# A minibinder interface on very short patch repair endonuclease

A tryptophan flanked by other aromatic residues is the landmark of this site on very short patch repair endonuclease, a DNA repair enzyme from Pseudomonadota. The designs are ranked variants of a 64-residue minibinder, with each trial made from the running best and compared against it. All structures and binding outcomes come from computation, with no experimental measurement behind them.

Target sequence: MADNVDTATRSRMMAGVKGADTKPELFLRKALHREGLRYRLGGSALPGKPDLVFPSRSAVVFVHGCFWHRHGCSYFKWPTTNKQFWEDKLNANVARDKRAKLALKKLGWTVFEVWECALRKNNYALPNPTIDRLSKKLLQR

Starting binder: NYEEELENKPKYEELKGYLLIFADFGYIDEKGLEELIKEWDGSDSYKKAFQLATALLEIIFKNQ

Co-folded model of the target and the binder:
Amino acid sequence: MADNVDTATRSRMMAGVKGADTKPELFLRKALHREGLRYRLGGSALPGKPDLVFPSRSAVVFVHGCFWHRHGCSYFKWPTTNKQFWEDKLNANVARDKRAKLALKKLGWTVFEVWECALRKNNYALPNPTIDRLSKKLLQR
Amino acid sequence: NYEEELENKPKYEELKGYLLIFADFGYIDEKGLEELIKEWDGSDSYKKAFQLATALLEIIFKNQ
Repeated sequence: MADNVDTATRSRMMAGVKGADTKPELFLRKALHREGLRYRLGGSALPGKPDLVFPSRSAVVFVHGCFWHRHGCSYFKWPTTNKQFWEDKLNANVARDKRAKLALKKLGWTVFEVWECALRKNNYALPNPTIDRLSKKLLQR
Repeated sequence: NYEEELENKPKYEELKGYLLIFADFGYIDEKGLEELIKEWDGSDSYKKAFQLATALLEIIFKNQ
């Protein structure tokens, strides 16, 4: 059982886990910065803790991993092992995302979502159509 | 036992595959994962390896 892992072993595992600065996050931040878009990191006080915050533009950006946020793309697949266990975790993430987006909109924020697959499909290279569209929309604000 | 090991080997291999993808995506340190996998692949127990792989995947999931 996953919860029966001893403390020392769990600590070794946690030491390698990255809570921020994932590859898609770093790529998007760099690309938007090159376009002159100045963001703040860590909207930890905002619903859903958006990855990027543009206060002067009243906009936030989420960078979604397709596995964790149940995207309907080729990257998302249910694990066959312990299927119900993982389905419950993934469905909870989807519900949390929905609540966060609604709360942000009520607070006056425009919410942008960028899926990892849109960045990975051209191997994190520029130009990227998804980034170009996002940049244009953000610059217009 | 033998039957338990036969059941758990494919379960472990599946989760190992997800973990390797997640390291490639930058969710976990690739070098740290390789060390853990070496230990798990070298163990006498696929049941234990599956339990450990499951725990690591849960930890990664909580940080998403």

## The aromatic cluster around target Trp68

Trial 1, p.Phe22Glu, gives a far poorer predicted binder. Phe22, in binder helix 1, rests against target Phe67 and Trp68, and the glutamate variant cannot be placed reliably. Putting a charge against those rings probably costs both nonpolar contact and hydration. Phe22 stays.

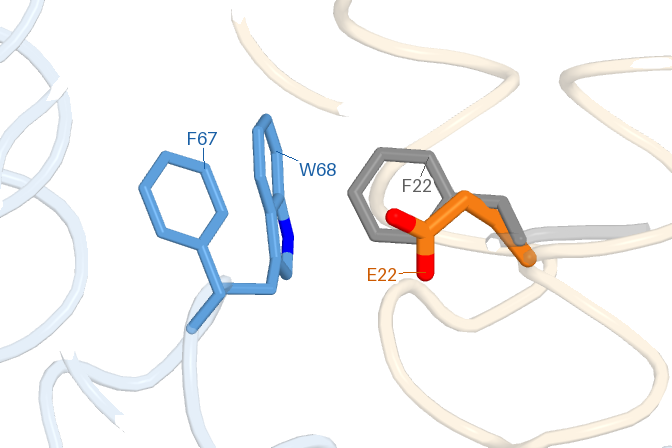
The p.Phe22Glu edit beside target Phe67 and Trp68, with the old side chain gray, the new one orange and target residues blue. In every panel, a dashed line is a polar contact in that particular model; the text goes by what most predictions agree on, which may be fewer bonds.

In trial 2, p.Leu57Met leaves predicted binding about the same. Leu57, in binder helix 3, touches target Trp68 and Trp86, while methionine keeps only Trp86. The position appears to accept either nonpolar side chain, and the starting design remains the running best.

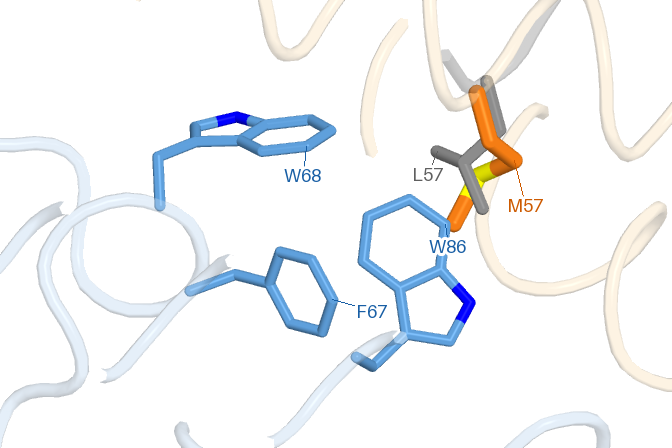
The p.Leu57Met edit with target Phe67, Trp68 and Trp86.

Trial 3, p.Phe22Leu + p.Phe61Leu, is a poorer predicted binder and is set aside. Both binder rings meet target Trp68, and Phe61 also reaches from helix 3 to target Trp86, Lys89, Leu90 and Asn93. The variant has no dependable bound structure. Leucine may cover the aromatic surface less well at position 22, but neither edit is tested alone.

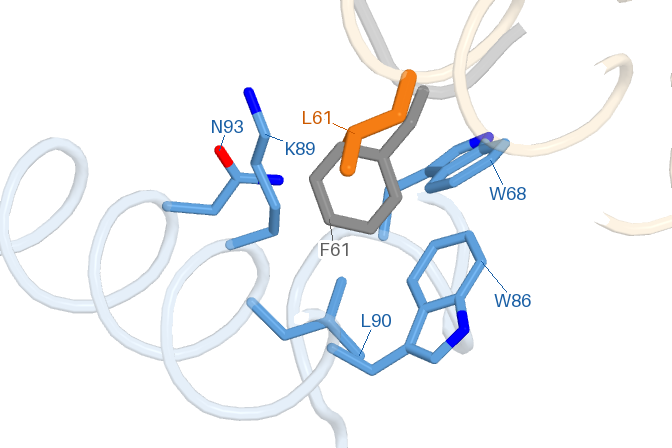
The p.Phe61Leu edit among target Trp68, Trp86, Lys89, Leu90 and Asn93.

## The target's threonine loop

Trial 4 combines p.Glu14Asp + p.Leu56Phe and yields a far poorer predicted binder. Glu14, in binder helix 1, hydrogen-bonds to the backbone and side chains of target Thr80 and Thr81, while Leu56, in helix 3, lies against target Met13. How the variant sits is uncertain. Aspartate may fall short of the loop, phenylalanine may crowd the methionine, or both.

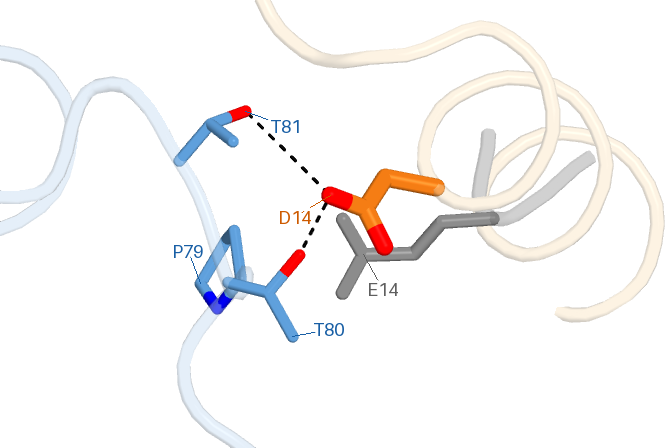
The p.Glu14Asp edit beside target Pro79, Thr80 and Thr81.

With p.Glu14Ala alone, trial 5 is a poorer predicted binder. No clear binding arrangement emerges, but a methyl group cannot replace the carboxylate's hydrogen bonds to the target threonines. Those bonds plausibly anchor helix 1, and the starting design stays in place.

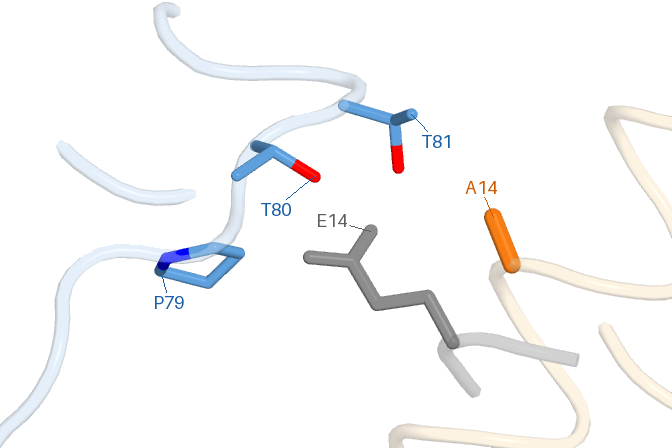
The p.Glu14Ala edit beside target Pro79, Thr80 and Thr81.

## The end of helix 3 and the middle of helix 1

Trial 6, p.Asn63Lys, produces a better predicted binder and becomes the running best. Near the end of binder helix 3, asparagine and lysine both touch target Val17 and Gly19. Lysine brings a longer aliphatic stem and a positive charge, but the unchanged contacts do not explain the gain.

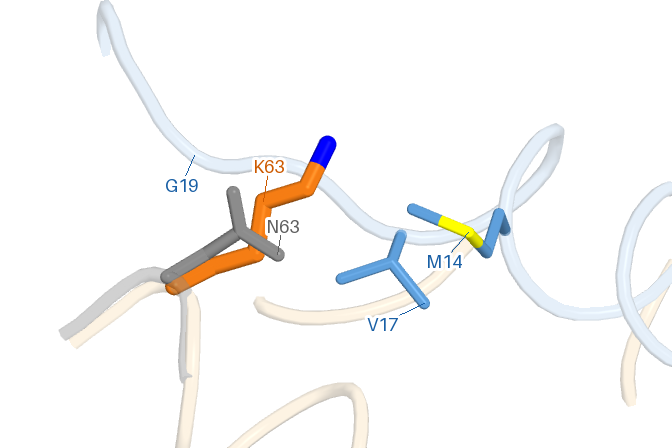
The p.Asn63Lys edit with target Met14, Val17 and Gly19.

After p.Tyr18Phe in trial 7, predicted binding is essentially level. In the running best, binder Tyr18 sits against target Phe67 and Pro79 and hydrogen-bonds to the backbone of Trp78. Phenylalanine keeps the ring contacts without that bond, suggesting that the ring matters more than the hydroxyl. Tyr18 is retained.

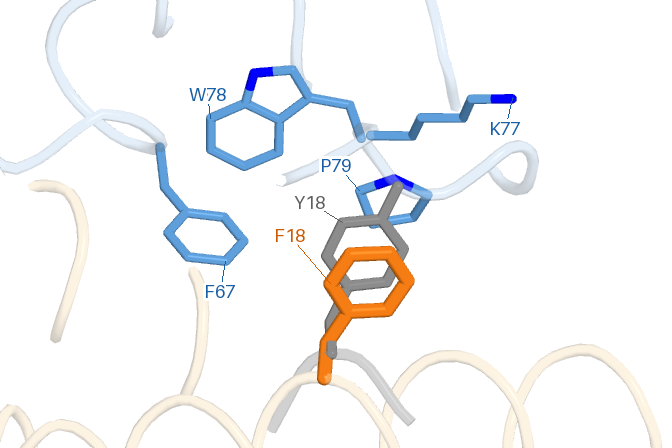
The p.Tyr18Phe edit with target Phe67, Lys77, Trp78 and Pro79.

## The target's N-terminal segment and Lys89

Trial 8, p.Ala55Pro, makes a far poorer predicted binder. Ala55 lies within binder helix 3, touching target Ala2, and the variant finds no convincing placement. Proline lacks the amide hydrogen that a helix uses, so it probably distorts this contact-rich stretch.

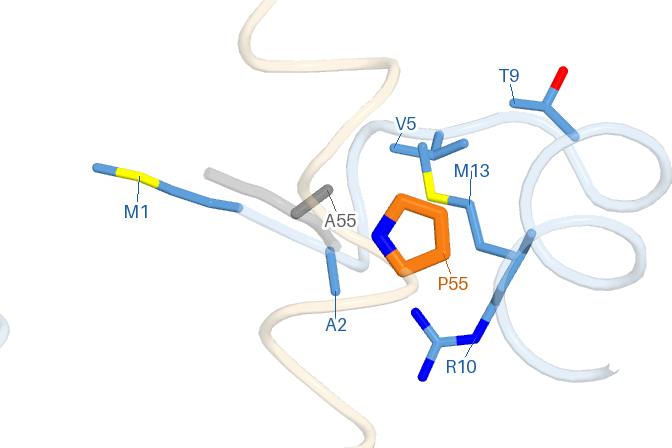
The p.Ala55Pro variant laid onto the earlier design's pose, near target Ala2, Val5 and Met13.

The pair in trial 9, p.Glu58Val + p.Phe61Leu, gives a poorer predicted binder. Binder Glu58, in helix 3, forms a salt bridge with target Lys89, touches Phe85 and hydrogen-bonds to the Ala2 backbone. Valine merely grazes target Met1. Binder Leu61 keeps target Trp68 and Lys89 but trades Trp86 and Leu90 for Phe85. Lost polar contacts, valine's low helix propensity or the altered packing could each contribute.

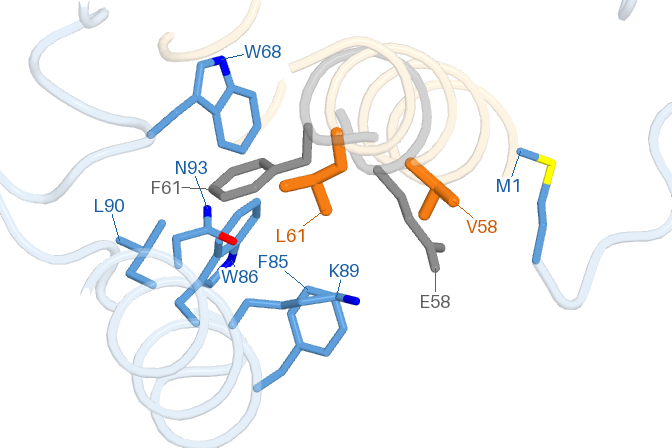
The p.Glu58Val + p.Phe61Leu edits with target Met1, Trp68, Phe85, Trp86 and Lys89.

Trial 10, p.Asp29Trp + p.Glu58Trp, is a far poorer predicted binder. Asp29, in a binder loop, makes a backbone-to-backbone hydrogen bond with target Gly16, while Glu58 pairs with target Lys89. The new contacts cannot be read with confidence. Either bulky indole may be hard to accommodate.

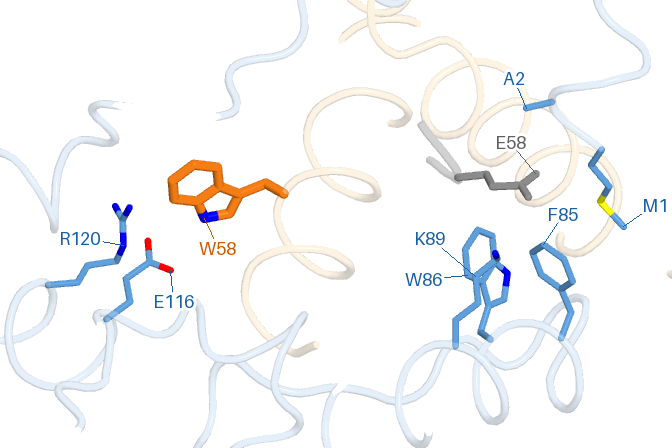
The p.Glu58Trp edit, with the variant laid onto the earlier design's pose, near target Ala2, Phe85, Trp86 and Lys89.

For trial 11, p.Glu39Leu + p.Glu58Asp, the result is a poorer predicted binder. Glu39, in binder helix 2, forms a salt bridge with target Arg12, whereas leucine has no lasting partner. Binder Asp58 preserves the bridge to target Lys89 but loses Ala2 and Phe85. Either loss could matter, and the running best still carries only p.Asn63Lys.

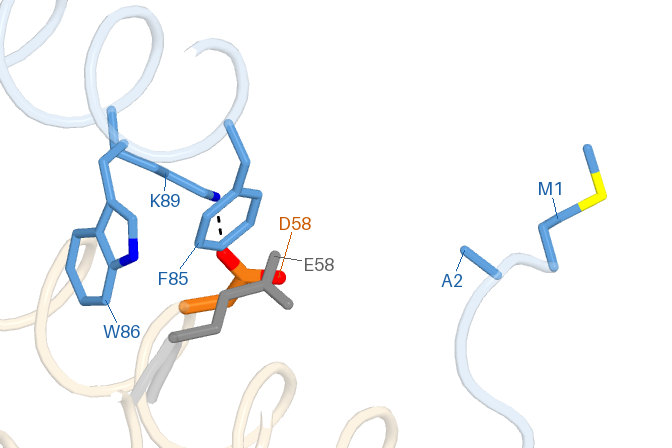
The p.Glu58Asp edit with target Ala2, Phe85 and Lys89.

## Helix 2 and the contact face of helix 3

Trial 12, p.Gly32Val + p.Leu57Met, is a better predicted binder, and both edits carry forward. Gly32, in binder helix 2, has no consistent target contact, while valine reaches target Gly16. Binder residue 57 touches target Trp86 before and after. Since methionine alone makes little difference in trial 2, valine's added nonpolar surface is the likelier cause, though that comparison uses an earlier background.

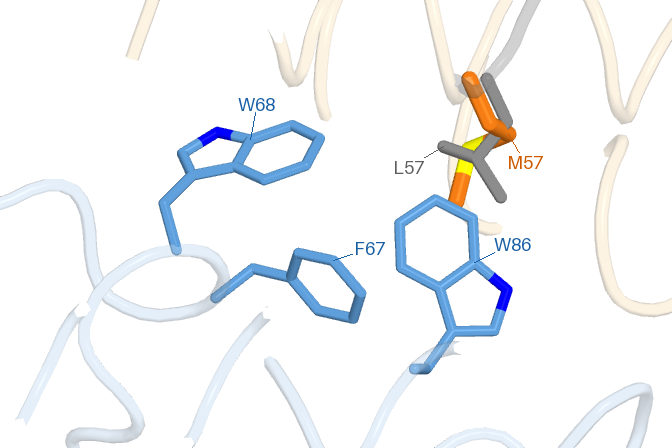
The p.Leu57Met edit beside target Phe67, Trp68 and Trp86.

In trial 13, p.Phe50Asn + p.Phe61Ala gives a far better predicted binder, the new running best. Binder Phe50 leans on target Thr81, which asparagine only brushes and binder Leu15 now contacts. Binder Ala61 still meets target Trp68 and Trp86, gives up Asn93, adds Phe85 and hydrogen-bonds through its backbone to Lys89. Smaller side chains may let helix 3 settle more comfortably, but the gain belongs to the pair.

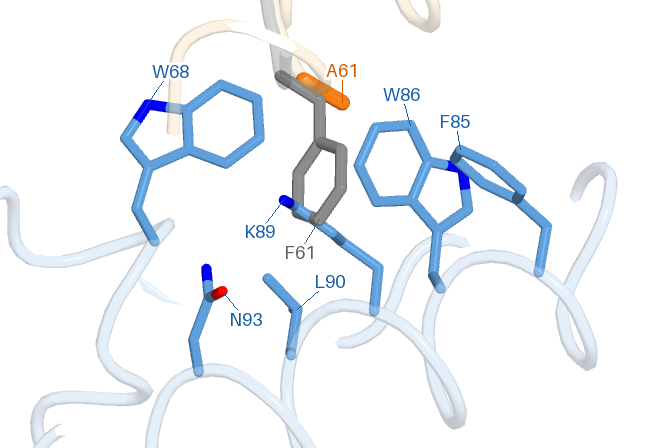
The p.Phe61Ala edit among target Trp68, Phe85, Trp86, Lys89 and Asn93.

Trial 14, p.Ile59Tyr, is a comparable predicted binder and is not kept. Binder Ile59 spans target Met13, Met14 and Val17, while tyrosine contacts only Met14. New contacts from binder Ile28 to target Gly16 and from binder Leu36 to target Met13 may compensate.

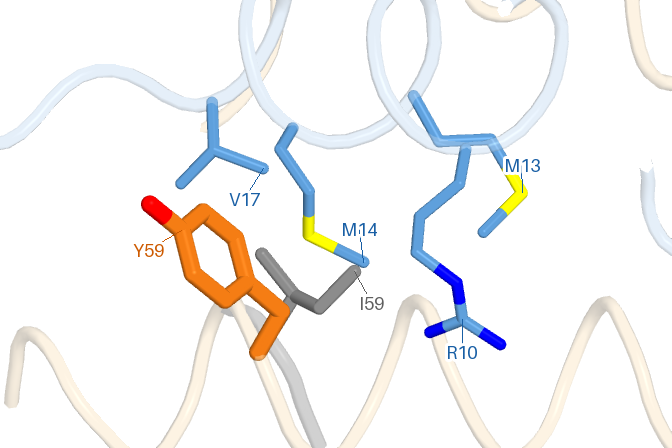
The p.Ile59Tyr edit with target Arg10, Met13, Met14 and Val17.

With p.Gln51Asp, trial 15 shows no appreciable change in predicted binding. Both binder side chains hydrogen-bond to target Asn4, so an amide or a carboxylate seems to serve here. Gln51 stays.

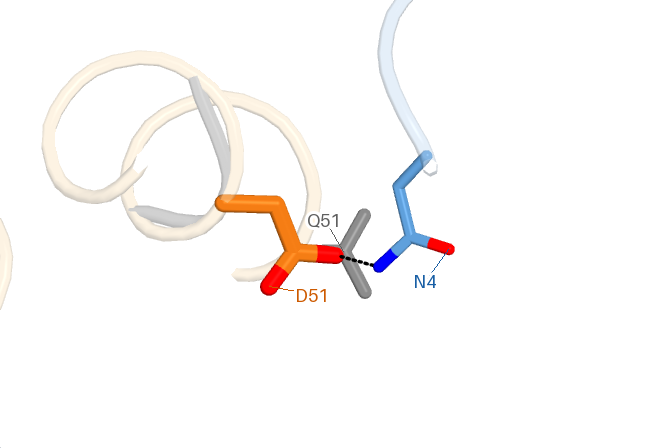
The p.Gln51Asp edit beside target Asn4.

Trial 16, p.Thr54Asn + p.Glu58Tyr, is neither a better nor a poorer predicted binder. Binder Thr54 scarcely reaches target Asn82, and Glu58 now touches only target Phe85. Both new side chains hydrogen-bond to Asn82, and tyrosine also contacts target Met1 and Phe85. Binder Glu14 and Leu15 lose their interactions with target Thr81, which may offset those additions. Neither edit is kept.

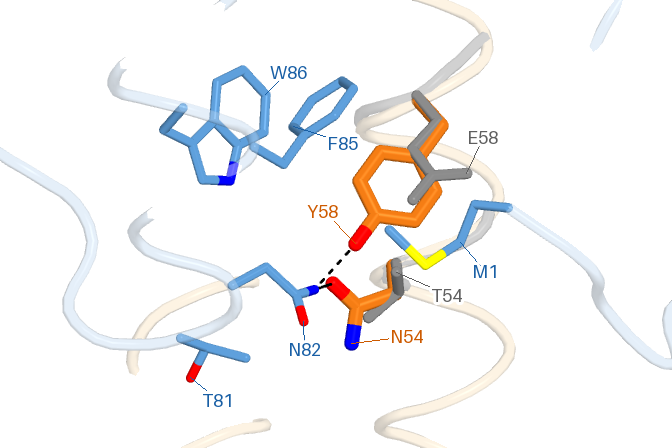
The p.Thr54Asn + p.Glu58Tyr edits with target Met1, Thr81, Asn82 and Phe85.

## The whole interface

The overall best comes from trial 13 and carries p.Gly32Val + p.Phe50Asn + p.Leu57Met + p.Phe61Ala + p.Asn63Lys. It is a far better predicted binder than the start, with a confidently modelled interface.

Final binder: NYEEELENKPKYEELKGYLLIFADFGYIDEKVLEELIKEWDGSDSYKKANQLATALMEIIAKKQ

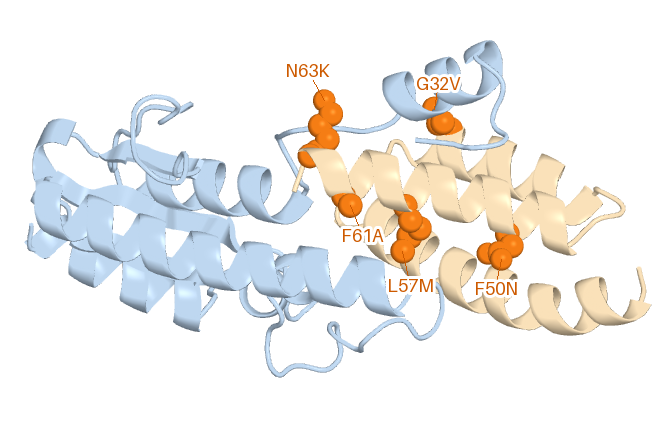
The whole final complex, with the target pale blue, the binder pale orange and side chains that differ from the start as orange spheres.

The predictions favor aromatic rings at binder positions 18 and 22 against the target's Phe67 region, and glutamate at 14 to reach the threonine loop. Binder Phe25 and Tyr27, never edited, extend the interface to target Glu116. Nonpolar side chains at binder positions 32, 56 and 59 cover the target from Met13 to Val17, with lysine preferred to asparagine at 63 and an acid at 39 facing target Arg12.

Along helix 3, the predictions favor a small alanine at 61 together with asparagine at 50, and tolerate leucine or methionine at 57, glutamine or aspartate at 51, and isoleucine or tyrosine at 59. Position 58 is less settled because it is never edited alone, so glutamate remains the default. They argue against an acid at 22, a shortened side chain at 14, proline at 55 and paired tryptophans at 29 and 58.